Q: What surface of the target does the binder cover?

A: The target is a polymerase nucleotidyl transferase domain-containing protein, and the binder, a nanobody, covers one face of a helix and the neighbouring strands. All structures and outcomes here are computed, not measured.

Q: These are the starting sequences.

Target: METTDRIYSARAAYAALLESSLKRVVTVLSGLEGIKRISLVGSYARGRADLFTDLDILVVMDTDLSFIDRLRMLYPLLALPVDLDLLCYTPGELERMQDRPFIKHLRREEVVLYETSTS

Binder: QVQLVESGGGLVRPGGSLRLSCAASGSISSFFYMGWYRQAPGKQRELVARINIFGATNYADSVKGRFTISRDNAKNAVYLQMNSLKPEDTAVYYCNAQEGLFEPVNYWGQGTQVTVSS

The predicted pose of the binder on its target:
Amino acid sequence: METTDRIYSARAAYAALLESSLKRVVTVLSGLEGIKRISLVGSYARGRADLFTDLDILVVMDTDLSFIDRLRMLYPLLALPVDLDLLCYTPGELERMQDRPFIKHLRREEVVLYETSTS
Amino acid sequence: QVQLVESGGGLVRPGGSLRLSCAASGSISSFFYMGWYRQAPGKQRELVARINIFGATNYADSVKGRFTISRDNAKNAVYLQMNSLKPEDTAVYYCNAQEGLFEPVNYWGQGTQVTVSS
């Protein structure tokens, strides 16, 4: 009884932390030049949360930066109290890789949080 | 705590349009999702459209391109514009408000009947 109540309270507190962190991610990243879409992916995208789950975020943006340099630019913008995994692709990269199993899996689980009206 | 009241349902011919409105008794600006679900007799309630606090929308494949959801935080209202209606769209339509994303609490309206009759 008490142990179950503490697990539910910890889940609720962590869920609030994840939500505030998610709001910060979208607020900060949606202000960047070239942003096309910001999505939640992974287990949280399907509404299954447990303690210590990472935030898995897909960023789609127009950029000439390399894959690694995009992450070097994006990660420092986000000081979060939860673990964050970022993936950042251009629209063209996603189109070219649309048949790859990893990309198909990513798109199947994708919950779009922010999207501009133009691609 | 929040009360949701739907309006705008009715009888319409195939190809016609209806605009559903959902009025909330309080501020909707902090609800992560506002949306519309529908339930036809003998079927499970299904998502039709939802809009999050950032304005991103999600539609069921069967209504994409025909239905448009919008949100007016100043009026504490959410709307569903339904164009090119088909008999398959016949259902009770429910307004939904979701507080939170990771441990959500859902609030529901009483529903409004939409009937598309040929």

How are variants compared?

A: Each is built on the reference, the best design so far, and replaces it only if predicted to bind better. Changes are always in the binder, numbered sequentially rather than by an antibody scheme.

Q: In CDR3, Phe102 packs against the target's Ala15, Leu18, Glu19, Leu22, Leu40, Tyr44 and Leu55. What's the likely effect of p.Phe102Leu?

A: A large loss in predicted binding, with no reliable pose. Leucine is probably too small to fill this mostly hydrophobic pocket.

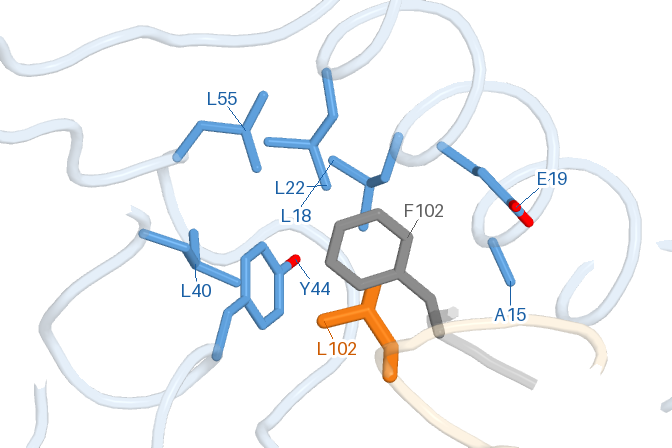
p.Phe102Leu among target Leu18, Leu22, Leu40 and Tyr44, with the old side chain gray, the new orange and target residues blue. Throughout, dashed lines are the polar contacts of just the one model drawn; a bond that most other predictions lack is treated as absent in the text.

Q: Ala56 in CDR2 touches target Val112 and Leu113, Phe102 occupies its pocket, and Glu103 forms a salt bridge with target Arg11 and touches Ala15. Does p.Ala56Ile + p.Phe102His + p.Glu103Trp gain or lose predicted affinity?

A: It loses much of its predicted affinity, and its placement is uncertain. Polar histidine may suit the pocket poorly, though any of the three could contribute.

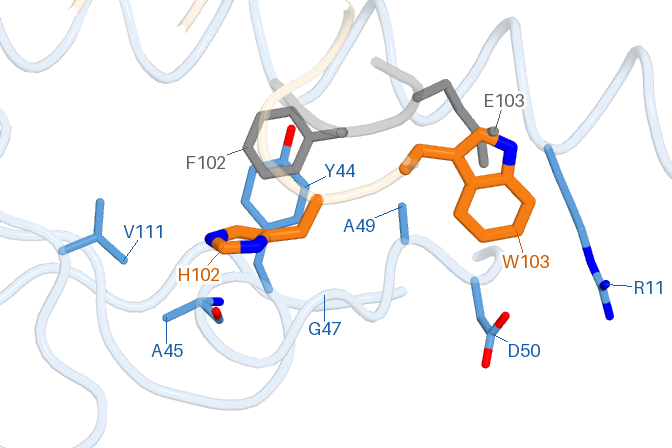
p.Phe102His and p.Glu103Trp with target Arg11, Tyr44 and Val111.

Q: Phe32 in CDR1 rests on target Leu22 and Leu113, Ala56 on the strand, and Phe102 in the pocket. Describe the change in predicted affinity from p.Phe32Leu + p.Ala56Val + p.Phe102Leu.

A: It falls steeply, without a dependable pose. p.Phe102Leu does that alone, so this says little about the other changes.

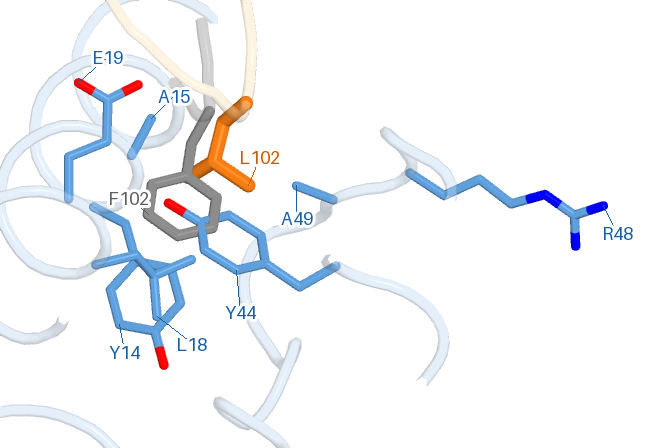
p.Phe102Leu with target Ala15, Leu18, Glu19 and Tyr44.

Q: Consider p.Glu103Leu, replacing the glutamate that pairs with target Arg11 and touches Ala15. Does it raise, lower or preserve predicted binding?

A: It raises predicted binding and becomes the reference. Leu103 lies against target Arg11, Ala12 and Ala15. Covering the small, nonpolar alanines plausibly outweighs a salt bridge that must compete with water.

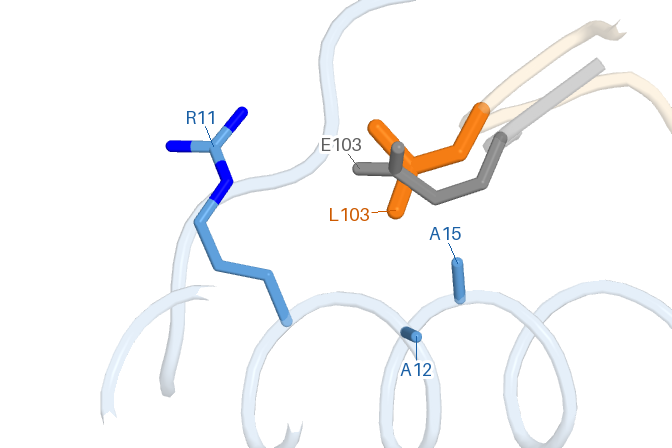
p.Glu103Leu beside target Arg11, Ala12 and Ala15.

Q: Ala56 now grazes target Val112, Leu113 and Tyr114, Leu101's backbone hydrogen-bonds to target Glu19, and Pro104 has no lasting contact. Is p.Ala56Phe + p.Leu101Asn + p.Pro104Tyr expected to reduce binding?

A: Yes, predicted binding drops sharply, and no convincing pose emerges. Crowding at 56, polarity at 101 or a loop loosened by losing proline could each be responsible.

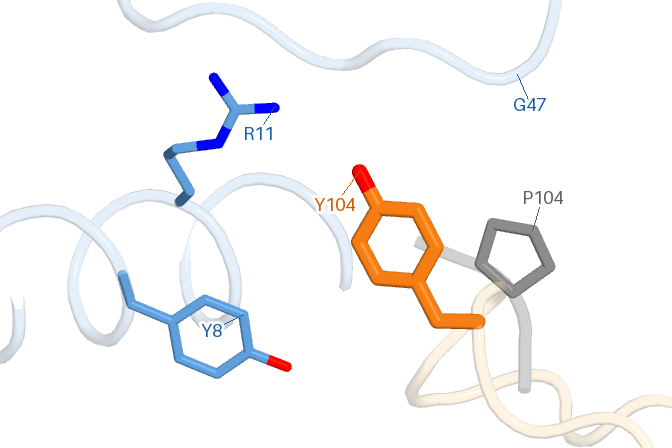
p.Pro104Tyr, overlaid on the earlier pose, with target Tyr8, Arg11 and Gly47.

Q: Phe54 in CDR2 lies against target Lys23, Val26 and Leu113. Could p.Phe54Trp boost predicted affinity?

A: Yes, it is predicted to boost binding, and it joins the reference. Trp54 keeps the same partners, so its broader ring probably covers more of the two hydrophobic residues and the lysine's hydrocarbon stem.

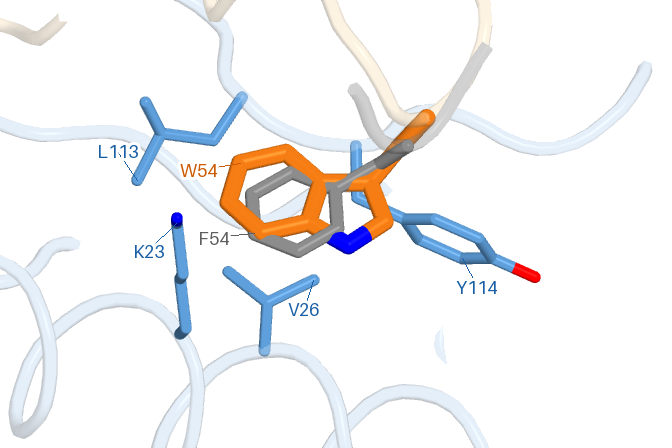
p.Phe54Trp with target Lys23, Val26, Leu113 and Tyr114.

Q: Ala56 sits against target Val112 in this reference. What's the likely effect of p.Ala56Ser?

A: No real change is predicted, so alanine stays. Ser56 only brushes target Val112 and Leu113, suggesting that alanine's contact contributes little.

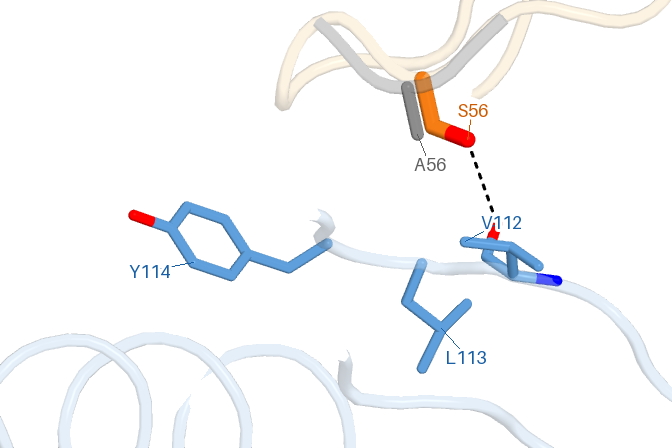
p.Ala56Ser near target Val112, Leu113 and Tyr114.

Q: Asn52 in CDR2 hydrogen-bonds to the backbone of target Leu113, Ala56 touches target Val112, and Leu101's backbone bonds to target Glu19. Does p.Asn52Gly + p.Ala56Leu + p.Leu101Phe gain or lose predicted affinity?

A: It loses predicted affinity. Leu56 reaches target Val112 and Leu113, while Phe101 keeps the backbone bond and adds target Leu40 and Val111. However, Gly52 holds no contact, Ile53 leaves target Lys23, and Phe102 loses target Ala15 and Leu55. Removing the asparagine's bond may loosen the fit, though its effect is not isolated.

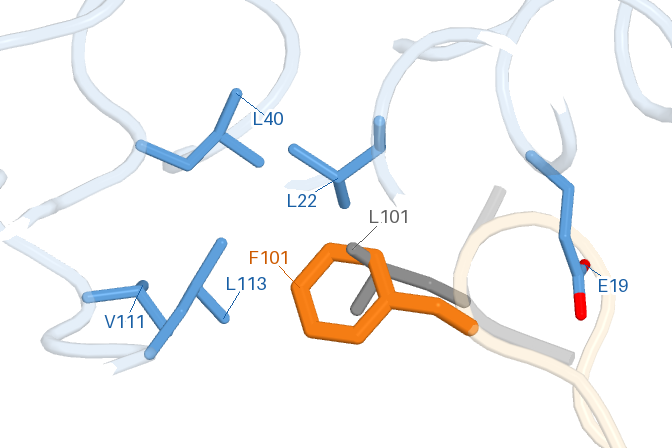
p.Leu101Phe with target Glu19, Leu40 and Val111.

Q: Phe32 touches target Leu22, Asn52 bonds to the target strand, and Phe102 fills the pocket. How does predicted affinity respond to p.Phe32Trp + p.Asn52Ile + p.Phe102His?

A: It falls a long way, leaving the pose unresolved. Isoleucine's side chain cannot hydrogen-bond, and histidine again puts polar atoms in the pocket, but their shares and tryptophan's cannot be separated.

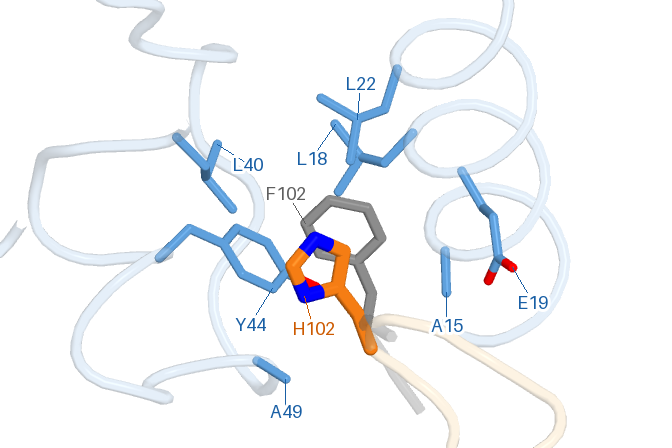
p.Phe102His, overlaid on the earlier pose, among target Leu18, Leu22, Leu40 and Tyr44.

Q: Consider p.Ala56Val + p.Gly100Tyr + p.Leu101Phe. Ala56 meets target Val112, Gly100 skims target Glu19, and Leu101 bonds to that glutamate through its backbone. Is modelled binding raised, lowered or preserved?

A: It is predicted to rise, and all three changes enter the reference. Val56 contacts target Val112 and Tyr114, Tyr100 leans on target Glu19, and Phe101 reaches target Leu40 and Val111. The backbones of both Phe101 and Phe102 now bond to that glutamate. The added packing may seat CDR3 more snugly, but the credit belongs to the group.

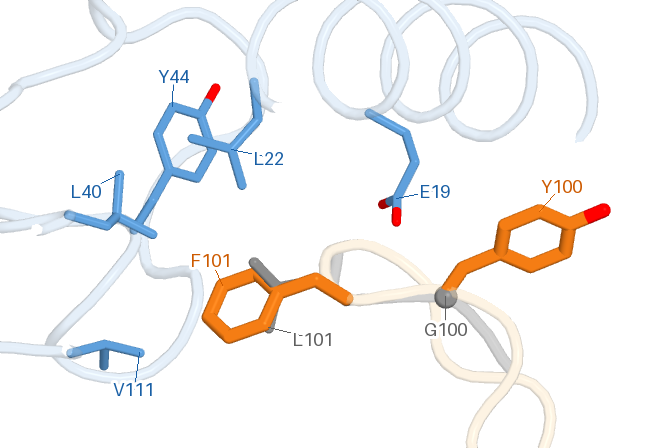
p.Gly100Tyr and p.Leu101Phe with target Glu19, Leu40 and Val111.

Q: Tyr100 rests on target Glu19. Is p.Tyr100Leu expected to reduce binding?

A: Yes, greatly, according to the prediction. Leu100 finds no stable partner, the binder shifts, and Ile53 loses target Lys23. A flat ring may suit this spot better than a branched chain. Earlier designs dock with glycine here, so the lost contact alone does not explain the shift.

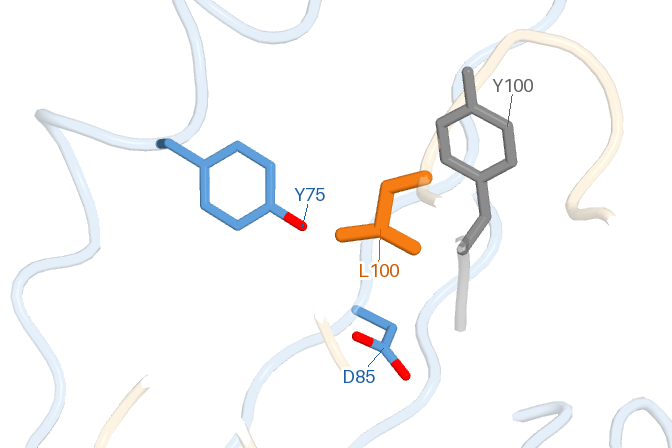
p.Tyr100Leu, with the old binder overlaid on the new pose, and target Tyr75 and Asp85.

Q: Asn52 bonds to target Leu113, Tyr100 lies on target Glu19, and Phe102 fills the pocket while bonding to that glutamate. Could p.Asn52Asp + p.Tyr100Asn + p.Phe102Trp boost predicted affinity?

A: No, it is predicted to weaken binding severely, and no trustworthy pose remains. Charged aspartate lacks asparagine's side-chain hydrogen-bond donor, Asn100 has no ring, and tryptophan may overfill the pocket. Any of these could matter.

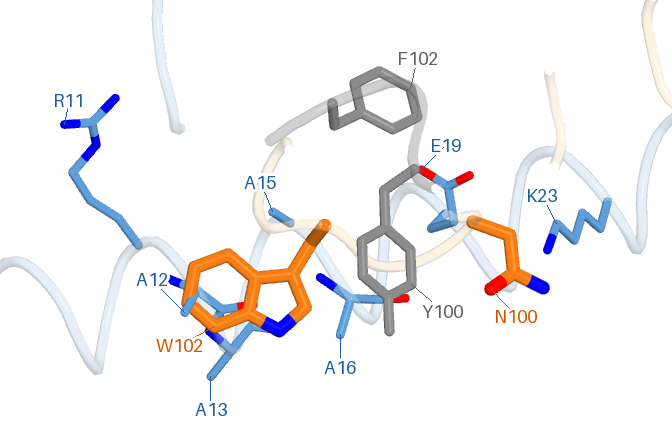
p.Tyr100Asn and p.Phe102Trp, overlaid on the earlier pose, with target Ala15, Glu19 and Lys23.

Q: Asn52 bonds to the backbone of target Leu113. What's the likely effect of p.Asn52Gln?

A: A large loss in computed binding. Gln52 bonds to the backbones of target Val112 and Leu113 and packs against the latter, yet Ile53 loses target Lys23. The extra contacts do not explain the outcome. Perhaps the longer side chain pushes CDR2 out of position.

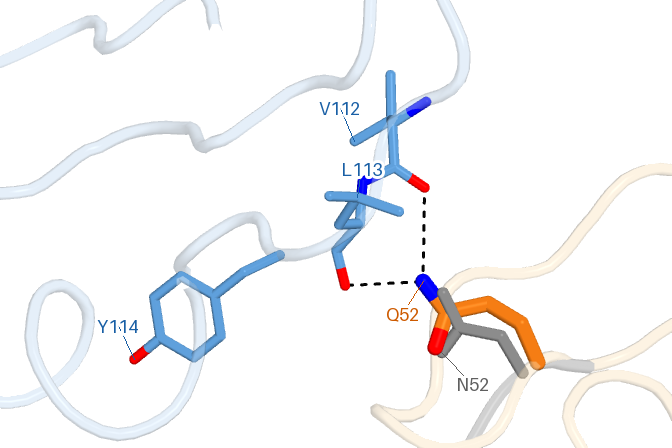
p.Asn52Gln beside target Val112, Leu113 and Tyr114.

Q: Trp54 covers target Lys23, Val26 and Leu113. Does p.Trp54Leu gain or lose predicted affinity?

A: It loses predicted affinity heavily, with no credible pose. Phenylalanine and tryptophan both dock here, which suggests that the patch needs a broad aromatic face that leucine lacks.

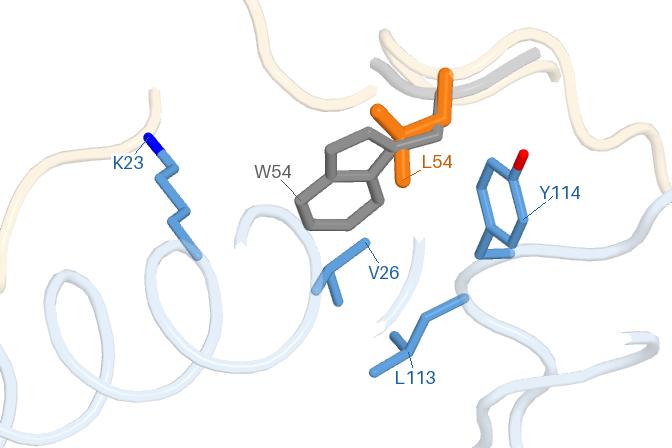
p.Trp54Leu, overlaid on the earlier pose, with target Lys23, Val26 and Leu113.

Q: Trp54 covers that same patch, Tyr100 touches target Glu19, and Phe101 bonds to it while contacting target Leu40 and Val111. Describe the predicted effect of p.Trp54Phe + p.Tyr100Gly + p.Phe101Leu.

A: Predicted affinity falls far with these starting residues restored. Phe54 keeps its partners, Gly100 hardly reaches target Glu19, and Leu101 keeps its bond and target Leu40 but not Val111. Val56 also loses target Val112, and Phe102 its backbone bond. The larger rings probably support the fit together.

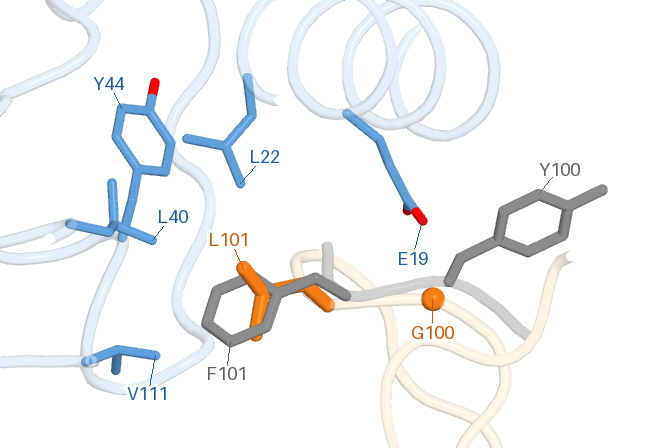
p.Tyr100Gly and p.Phe101Leu with target Glu19, Leu40 and Val111.

Q: Consider p.Asn52Trp + p.Trp54Tyr + p.Leu103Glu. Asn52 bonds to target Leu113, Trp54 lies on target Lys23, Val26 and Leu113, and Leu103 covers target Ala12 and Ala15. Is modelled binding raised, lowered or preserved?

A: It is predicted to be much lower, and the binder cannot be placed reliably. Glu103 undoes an earlier gain, and tryptophan may crowd a site where even glutamine fares poorly. Tyrosine's own effect is unknown.

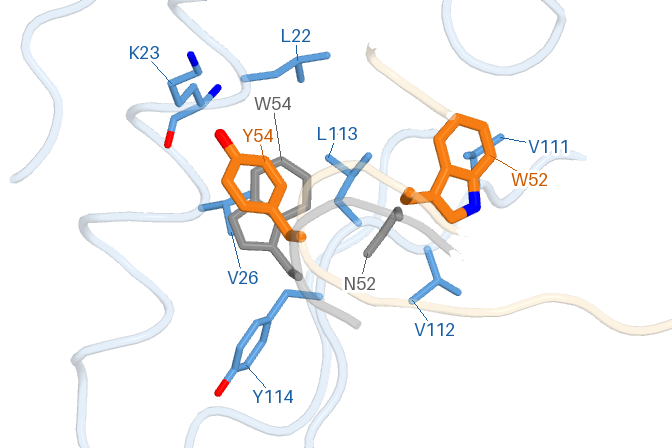
p.Asn52Trp and p.Trp54Tyr with target Lys23, Val26, Val112 and Leu113.

Q: Which design is best overall?

A: The one carrying p.Phe54Trp + p.Ala56Val + p.Gly100Tyr + p.Leu101Phe + p.Glu103Leu. It is predicted to bind far better than the start, with a confidently modelled interface.

Final binder: QVQLVESGGGLVRPGGSLRLSCAASGSISSFFYMGWYRQAPGKQRELVARINIWGVTNYADSVKGRFTISRDNAKNAVYLQMNSLKPEDTAVYYCNAQEYFFLPVNYWGQGTQVTVSS

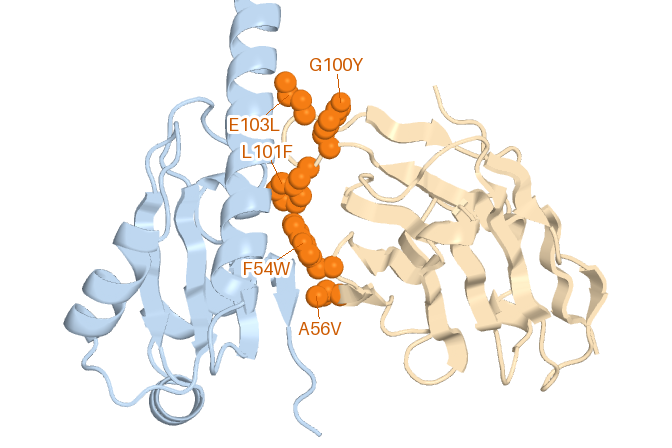
The whole final complex, with the target pale blue, the binder pale orange and side chains that differ from the start as orange spheres.

Q: What does this target want from a binder?

A: The predictions favor hydrophobic coverage held by hydrogen bonds involving backbone atoms. In CDR3, they favor Phe102 in the pocket around target Leu18, Leu22, Leu40 and Tyr44, and nonpolar Leu103 over the helix alanines. Rings at 100 and 101 are favored as part of a group, with the loop's backbone bonded to target Glu19.

In CDR2, they favor compact Asn52 against the backbone of target Leu113 and a broad ring at 54, tryptophan over phenylalanine. Val56 fits, though its own benefit is unproven. Phe32 and Ile53 add packing but are never changed alone.

The predictions argue against leucine at 54, 100 or 102, glutamine at 52, and glutamate at 103 despite its salt bridge. Every other replacement tried at 52 or 102 also fares worse, though only alongside further changes.